Side-chain changes in a minibinder against the XF_0148 MPN domain

The target was the MPN domain of the UPF0758 protein XF_0148 from Xylella fastidiosa. The site was a mostly helical surface mixing hydrophobic side chains with arginines.

Target sequence: SIHDPISAGRYFAQRLRANPNEVFAVLFLDNRHRAISFEELFHGTINGAEVHPREVVRRALTLNAAAVIVGHNHPSGNREPSPADRMITQRLKNALDLIDVRLVDHFVIGDGAPVSFAEHGWL

Starting 94-residue minibinder: SDDEMMRYVVERARRAMELIERLAELIREVREARRRGDRERLEALKAQIEEVLALIKEETRKMLRVFRRLLRRGRNREELEEIAERFAEVIFRN

Backbone model:
């Protein structure tokens, strides 16, 4: 069911939009891009909470993931990625590249359509 | 055997982690060379970083092939999880 950016964005929106706090989640994918696991790894805020990129790497290895999609919501409804969002995305991309796991996209969930990093060329 | 496969994974992982430590050193040297405006040094460091990245990816690919086989067999779970934790730690130490 996760075969294109529109369906991936909807998947994250369905799972995250109603959360009253910021949640950062990872969808782990196998080599055929089938969903292995959807995990809400961080709660609170990307800006003020610890985002633990080590855990993303650890889980990617132990789940035998070939790729990941990440996403987070802004309870305010704002769809604009913050500077912190951009920094963590690049950090994750670099780390996952070292272990041969592709960061496919990062979705920001606010009001309206999800915002894709990949679609905007930010990956 | 499972033991032979696990030893292979450990050795490939050790080598990959050493290379990741080397990558971290090279990145620090880039920062120093950039501060000094040493363009010749920056070009040499870029080439070394590209080579080390290729080696990391090669060693990791070798390791993952056997790592995944052990995962599928349900063997050596604790050891495999320890390797994953060490990889994550080394990547983010710097």
């Amino acid at each position: 069911s996760i075969h294109d950016p529109i369906s991936a964005g909807r998947y994250f929106a369905q799972r995250l939009r109603a959360n009253p706090n910021e949640v950062f989640a990872v969808l782990f994918l196998d080599n055929r891009h089938r969903a292995i696991s959807f995990e809400e790894l961080f709660h609170g805020t990307i800006n003020g909470a610890e985002v633990h990129p080590r855990e993303v790497v650890r889980r990617a290895l132990t789940l035998n993931a070939a790729a990941v999609i990440v996403g987070h919501n802004h309870p305010s409804g704002n769809r604009e990625p913050s500077p912190a969002d951009r920094m963590i995305t690049q950090r994750l991309k670099n780390a996952l590249d070292l272990i041969d796991v592709r960061l496919v996209d990062h979705f920001v969930i606010g009001d309206g359509a999800p915002v894709s990093f990949a679609e905007h060329g930010w990956l | 055997s499972d033991d032979e496969m696990m030893r292979y994974v450990v050795e490939r992982a050790r080598r990959a982690m050493e290379l990741i430590e080397r990558l971290a050193e090279l990145i620090r040297e880039v920062r120093e060379a950039r501060r000094r405006g040493d363009r010749e040094r920056l070009e040499a460091l870029k080439a070394q970083i590209e080579e080390v990245l290729a080696l990391i990816k090669e060693e990791t690919r070798k390791m993952l092939r056997v790592f995944r086989r052990l995962l599928r067999r349900g063997r050596n779970r604790e050891e495999l999880e320890e390797i994953a934790e060490r990889f994550a730690e080394v990547i983010f130490r710097n």

The binder's second and third helices faced target residues from P53 to A65 and from R91 to D100. All structures and binding outcomes here were computed, not measured. Each round changed the running best, initially the starting design, and only improvements were carried forward.

Carrying I56K, the binder in round 1 was predicted to be far weaker than the running best. On helix 2, I56 had only grazed target L98, whereas lysine lay against it and hydrogen bonded to its backbone. Those added contacts do not explain the loss, though a charge may have been costly where a hydrophobic residue had been.

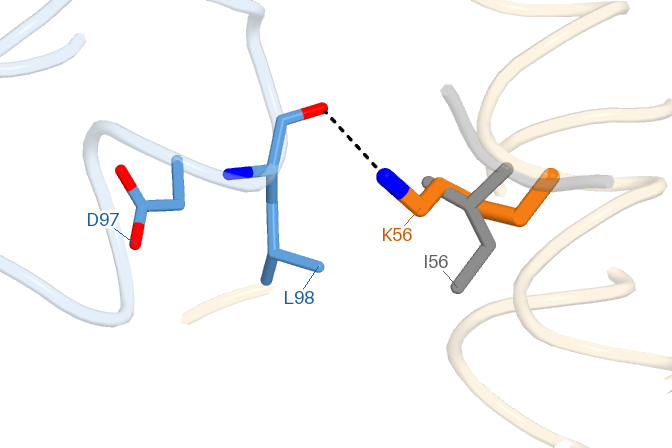
I56K near target D97 and L98, with the old side chain gray, the new one orange and target residues blue. Only one of the repeated predictions is pictured each time, with dashes for its possible hydrogen bonds; only those that persist from model to model count as bonds in the text.

In round 2, modelled engagement of the target by the E81D variant stayed about the same. The shorter acid on helix 3 gave up most of the glutamate's contact with target T62, suggesting that this contact contributed little.

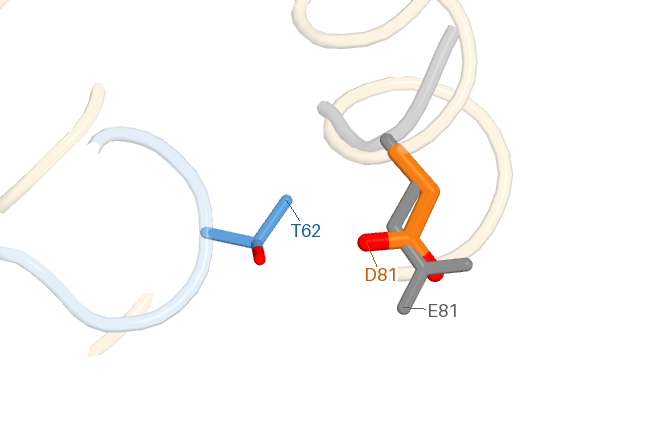
E81D beside target T62.

In round 3, A84V, E85Q and F87M together were predicted to weaken binding greatly. All three sat on helix 3. Valine added target R58 to alanine's contact with L61, glutamine lost the salt bridge to R58, and methionine gave up the ring's packing against target L61 and most of that against I99. This round alone could not apportion the blame.

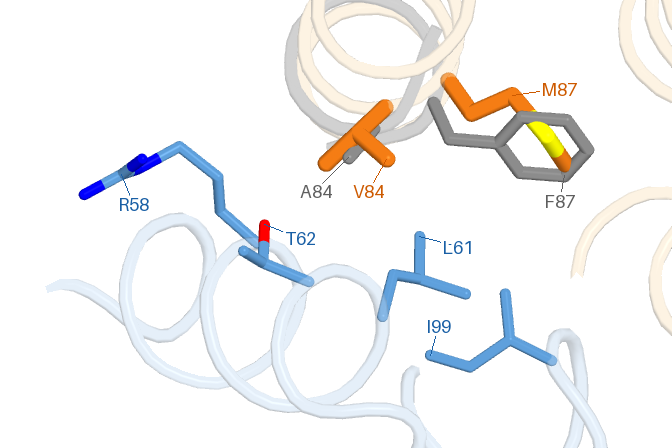
A84V and F87M with target R58, L61, T62 and I99.

With L64M, E81H and E89D, the round 4 design was computed to bind more weakly than the running best. M64 on helix 2 settled against target L61, while on helix 3, H81 still met target T62 and D89 formed a salt bridge with target R54. However, binder A88 lost its packing against target V57 and R58, which may have outweighed the gains.

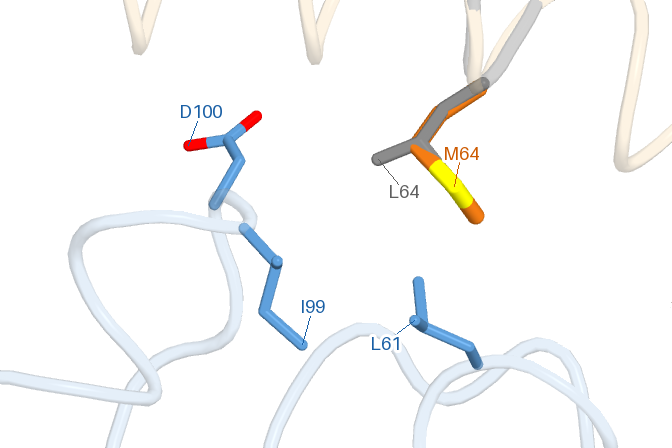
L64M with target L61, I99 and D100.

In round 5, predicted engagement by the variant with R68Q, A88Y and F92D fell sharply. Originally, R68 on helix 2 hydrogen bonded to target N64. On helix 3, A88 sat against target R54, V57 and R58, and F92 lay among target P53, R54, V57, R91 and A95. The variant could not be placed reliably, so crowding by tyrosine and a poorly accommodated aspartate are only plausible explanations.

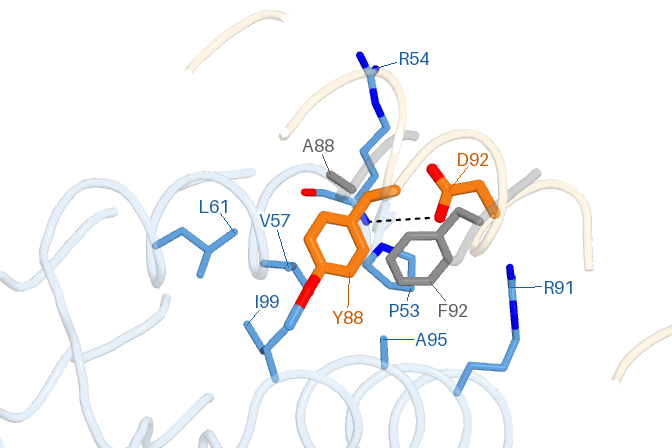
F92D and A88Y with target P53, R54, V57, L61, R91, A95 and I99.

Round 6 tested A84V alone, and it was predicted to weaken binding greatly. Valine again reached target R58 as well as L61, but binder A88 came away from target V57 and R58, and binder F92 from target R91. The branched side chain probably propped helix 3 off the surface, which could also account for round 3.

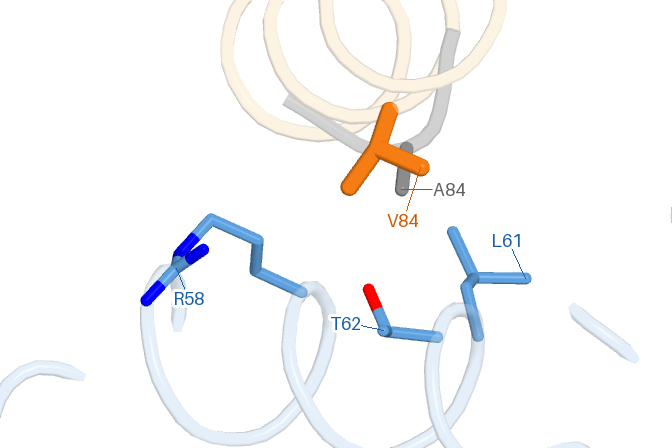
A84V with target R58, L61 and T62.

Carrying L71R, the round 7 binder was predicted to be weaker than the running best. The helix 2 leucine had lightly brushed target L61, T62 and N64. Arginine hydrogen bonded to the T62 backbone, and binder E81 gained a salt bridge to target R58. These polar contacts perhaps failed to repay the loss of a hydrophobic side chain.

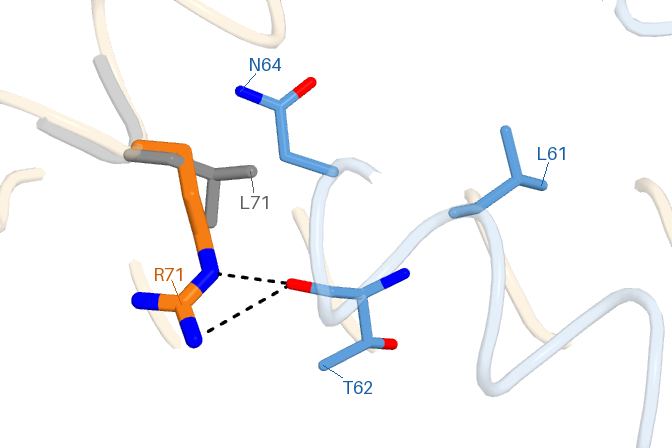
L71R with target L61, T62 and N64.

In round 8, computed engagement by the variant with F67M, R68T and A88I waned greatly. On helix 2, M67 skimmed target L61 as phenylalanine had, and T68 preserved the hydrogen bond to target N64. I88 lost alanine's contact with target V57, and binder F92 left target R91. Bulk at 88 was the likeliest cause, though it was not isolated.

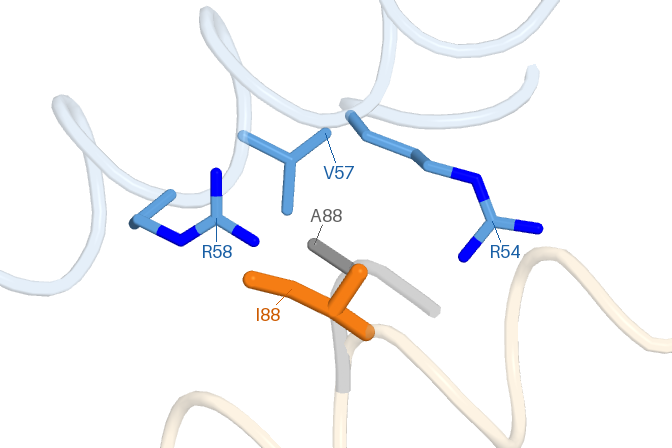
A88I with target R54, V57 and R58.

In round 9, R68S was predicted to leave binding about unchanged. Serine lost the hydrogen bond to target N64 and hardly reached that residue, while binder T60 slipped off target I99. Neither contact seems to have been essential.

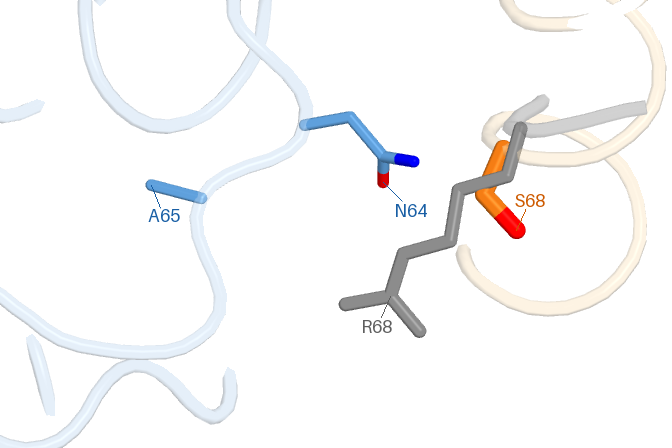
R68S beside target N64 and A65.

Carrying K57R, L64F and A84F, the round 10 design was modelled to bind much like the running best. The binder shifted, with R57 on helix 2 meeting target L98, F64 covering target L61 and I99, and F84 spanning target V57, R58 and L61. Binder R61 gained a salt bridge to target D97, while binder R68 and E85 lost packing. A large residue at 84 was thus tolerated in this combination, possibly because the pose moved.

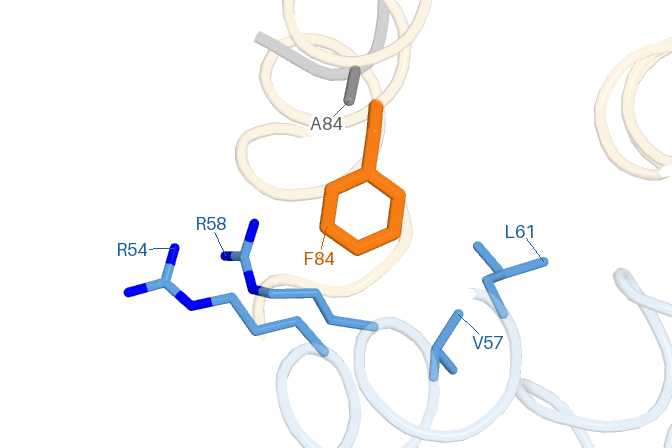
A84F with target R54, V57, R58 and L61, the old binder laid onto the new pose.

In round 11, predicted engagement by the A88G variant intensified, making it the running best. Glycine only grazed target R54 and V57, where alanine had packed, and binder A84 now reached target R58. Binder T60 lost target I99, and F92 lost target V57. Removing a methyl group may have let helix 3 sit more comfortably, although the contacts alone do not explain the gain.

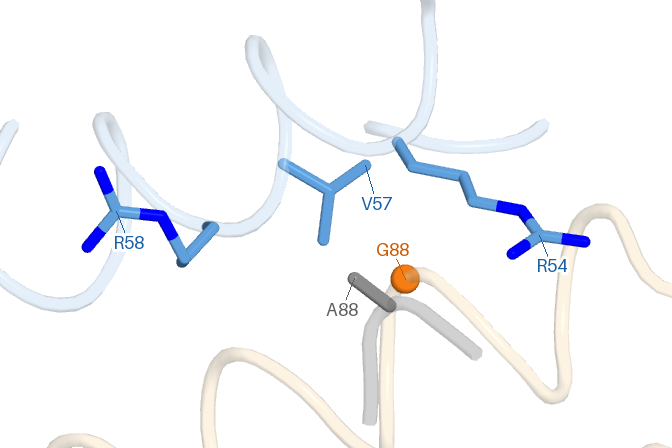
A88G with target R54, V57 and R58.

In round 12, adding R68F, L71Y and F92L was predicted to weaken binding greatly. F68 touched target N64 without arginine's hydrogen bond, Y71 kept target T62 but lost N64, and binder L92 no longer reached target R91. Since losing that hydrogen bond had been tolerated in round 9, suspicion fell more on the smaller residue at 92 or the new rings.

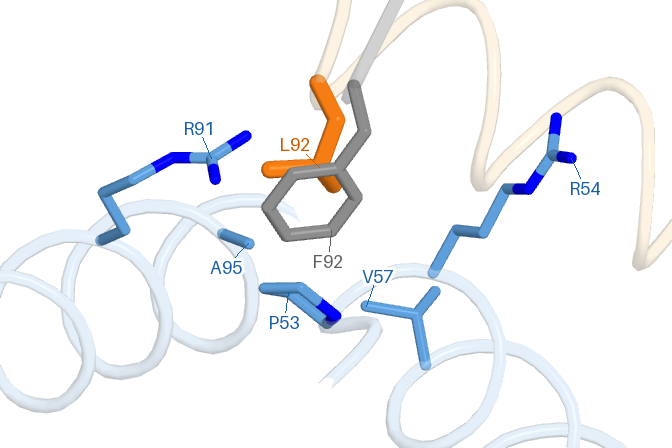
F92L with target P53, R54, V57, R91 and A95.

With T60V, E85R and I91L, the round 13 design was predicted to be a stronger binder and became the running best. On helix 2, V60 traded threonine's hydrogen bond to the target L98 backbone for hydrophobic contact with I99. On helix 3, R85 stayed against target R58 despite their like charges, and L91 kept target A95 while exchanging L98 for V57. Binder F92 regained target V57, K57 met target L98, and R68 formed a salt bridge with target D100. Better hydrophobic fit is a reasonable reading, but no single change can take the credit.

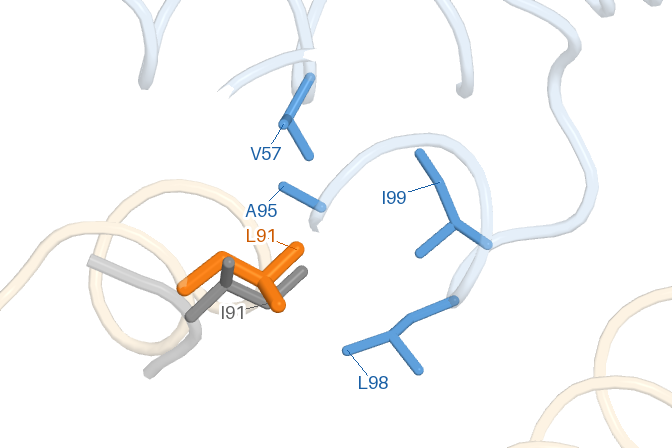
I91L with target V57, A95, L98 and I99.

In round 14, modelled engagement by the variant with L71F, L91I and F92L dropped steeply. F71 met target T62 instead of N64, and binder positions 91 and 92 both lost target V57. The new leucine also lost the target's L92, though it gained a backbone hydrogen bond with target R91. This again hinted that the ring at 92 mattered, but both tests had also changed position 71.

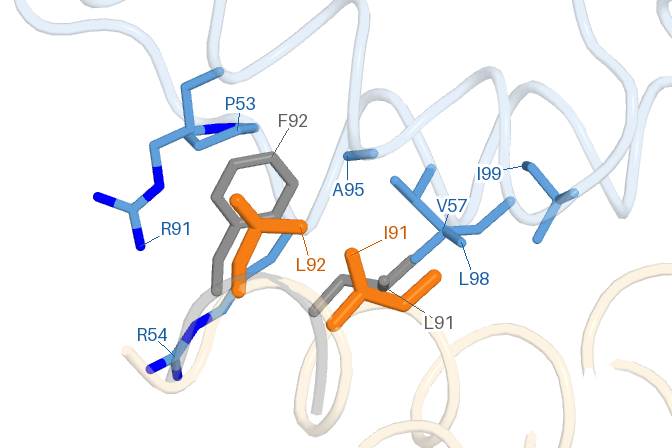
F92L and L91I with target P53, R54, V57, R91, A95, L98 and I99.

In round 15, A84M was predicted to weaken binding greatly. Methionine added target T62 to alanine's contacts with R58 and L61, but on helix 2, binder K57 and L71 lost packing and R68 lost its salt bridge to target D100. As with valine, extra bulk here seemed to disturb contacts elsewhere in this pose.

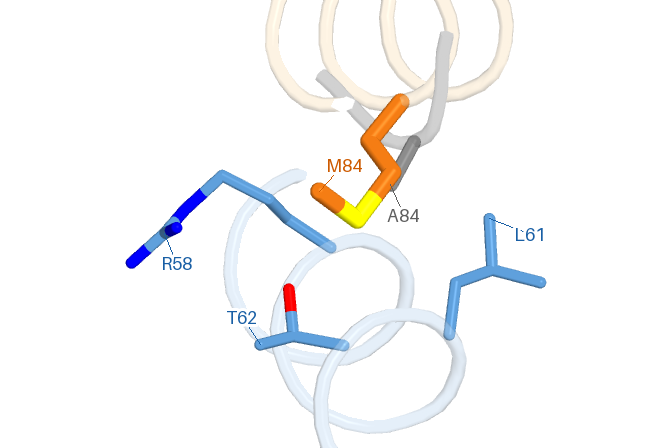
A84M with target R58, L61 and T62.

Carrying L53F, F67I and R72F on helix 2, the round 16 binder was computed to be far weaker than the running best. F53 made fuller contact with target L98, but I67 lost target L61, and F72 lost arginine's slight touch on target N64. The salt bridge to target D100 also disappeared. Losing the ring at 67 may have mattered, though the changes were not separated.

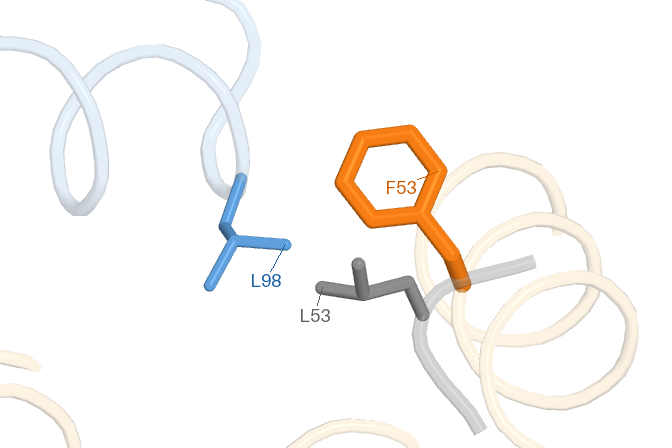
L53F beside target L98.

In round 17, predicted engagement by the variant with E21A, N76F and E81D remained about level. Position 21 on helix 1 and loop position 76 had no lasting contact with the target before or after. D81 kept target T62 and added a salt bridge to target R58, with no evident benefit.

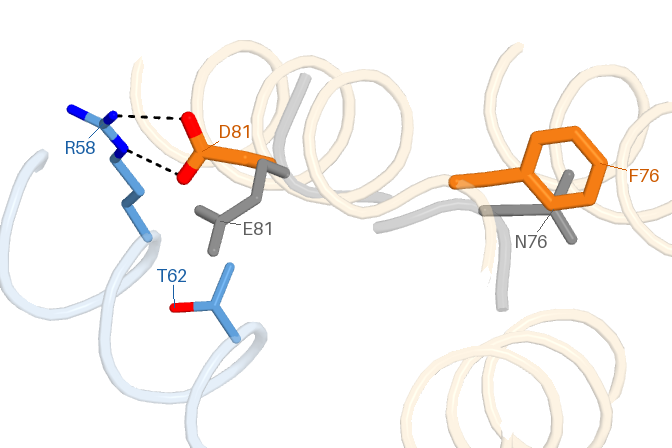
E81D and N76F, shown with target R58 and T62.

The overall best was the round 13 design, carrying T60V, E85R, A88G and I91L. It was predicted to bind better than the start, with a confidently modelled interface.

Final sequence: SDDEMMRYVVERARRAMELIERLAELIREVREARRRGDRERLEALKAQIEEVLALIKEEVRKMLRVFRRLLRRGRNREELEEIARRFGEVLFRN

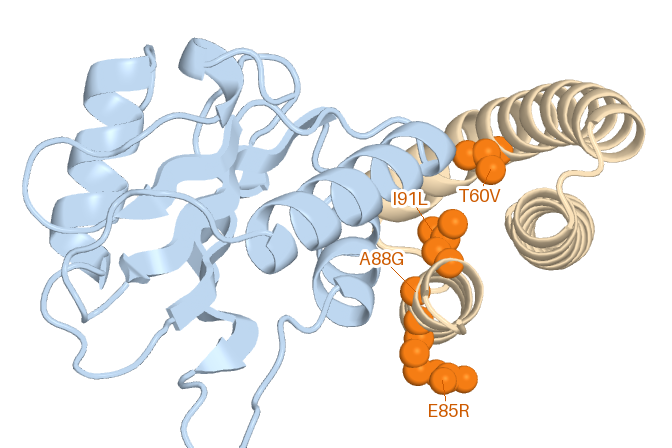
The final complex, with the target pale blue, the binder pale orange and side chains differing from the start as orange spheres.

The predictions favored small residues where binder helix 3 crossed target R54 to L61: alanine at 84 and glycine at 88. Around these they favored hydrophobic side chains, with binder L91 and F92 over target V57 and A95, F67 and F87 on target L61, and I56 and V60 on target L98 and I99. Apart from I56, the evidence for these hydrophobic residues came from combined changes. Binder positions 68 and 81 tolerated serine and aspartate, respectively.

The predictions argued against positive charge at binder 56 or 71, bulk at 88, and bulk at 84 unless the pose could shift. Extra hydrogen bonds and salt bridges were an unreliable guide to predicted binding, which seemed to depend more on both helices fitting the surface together.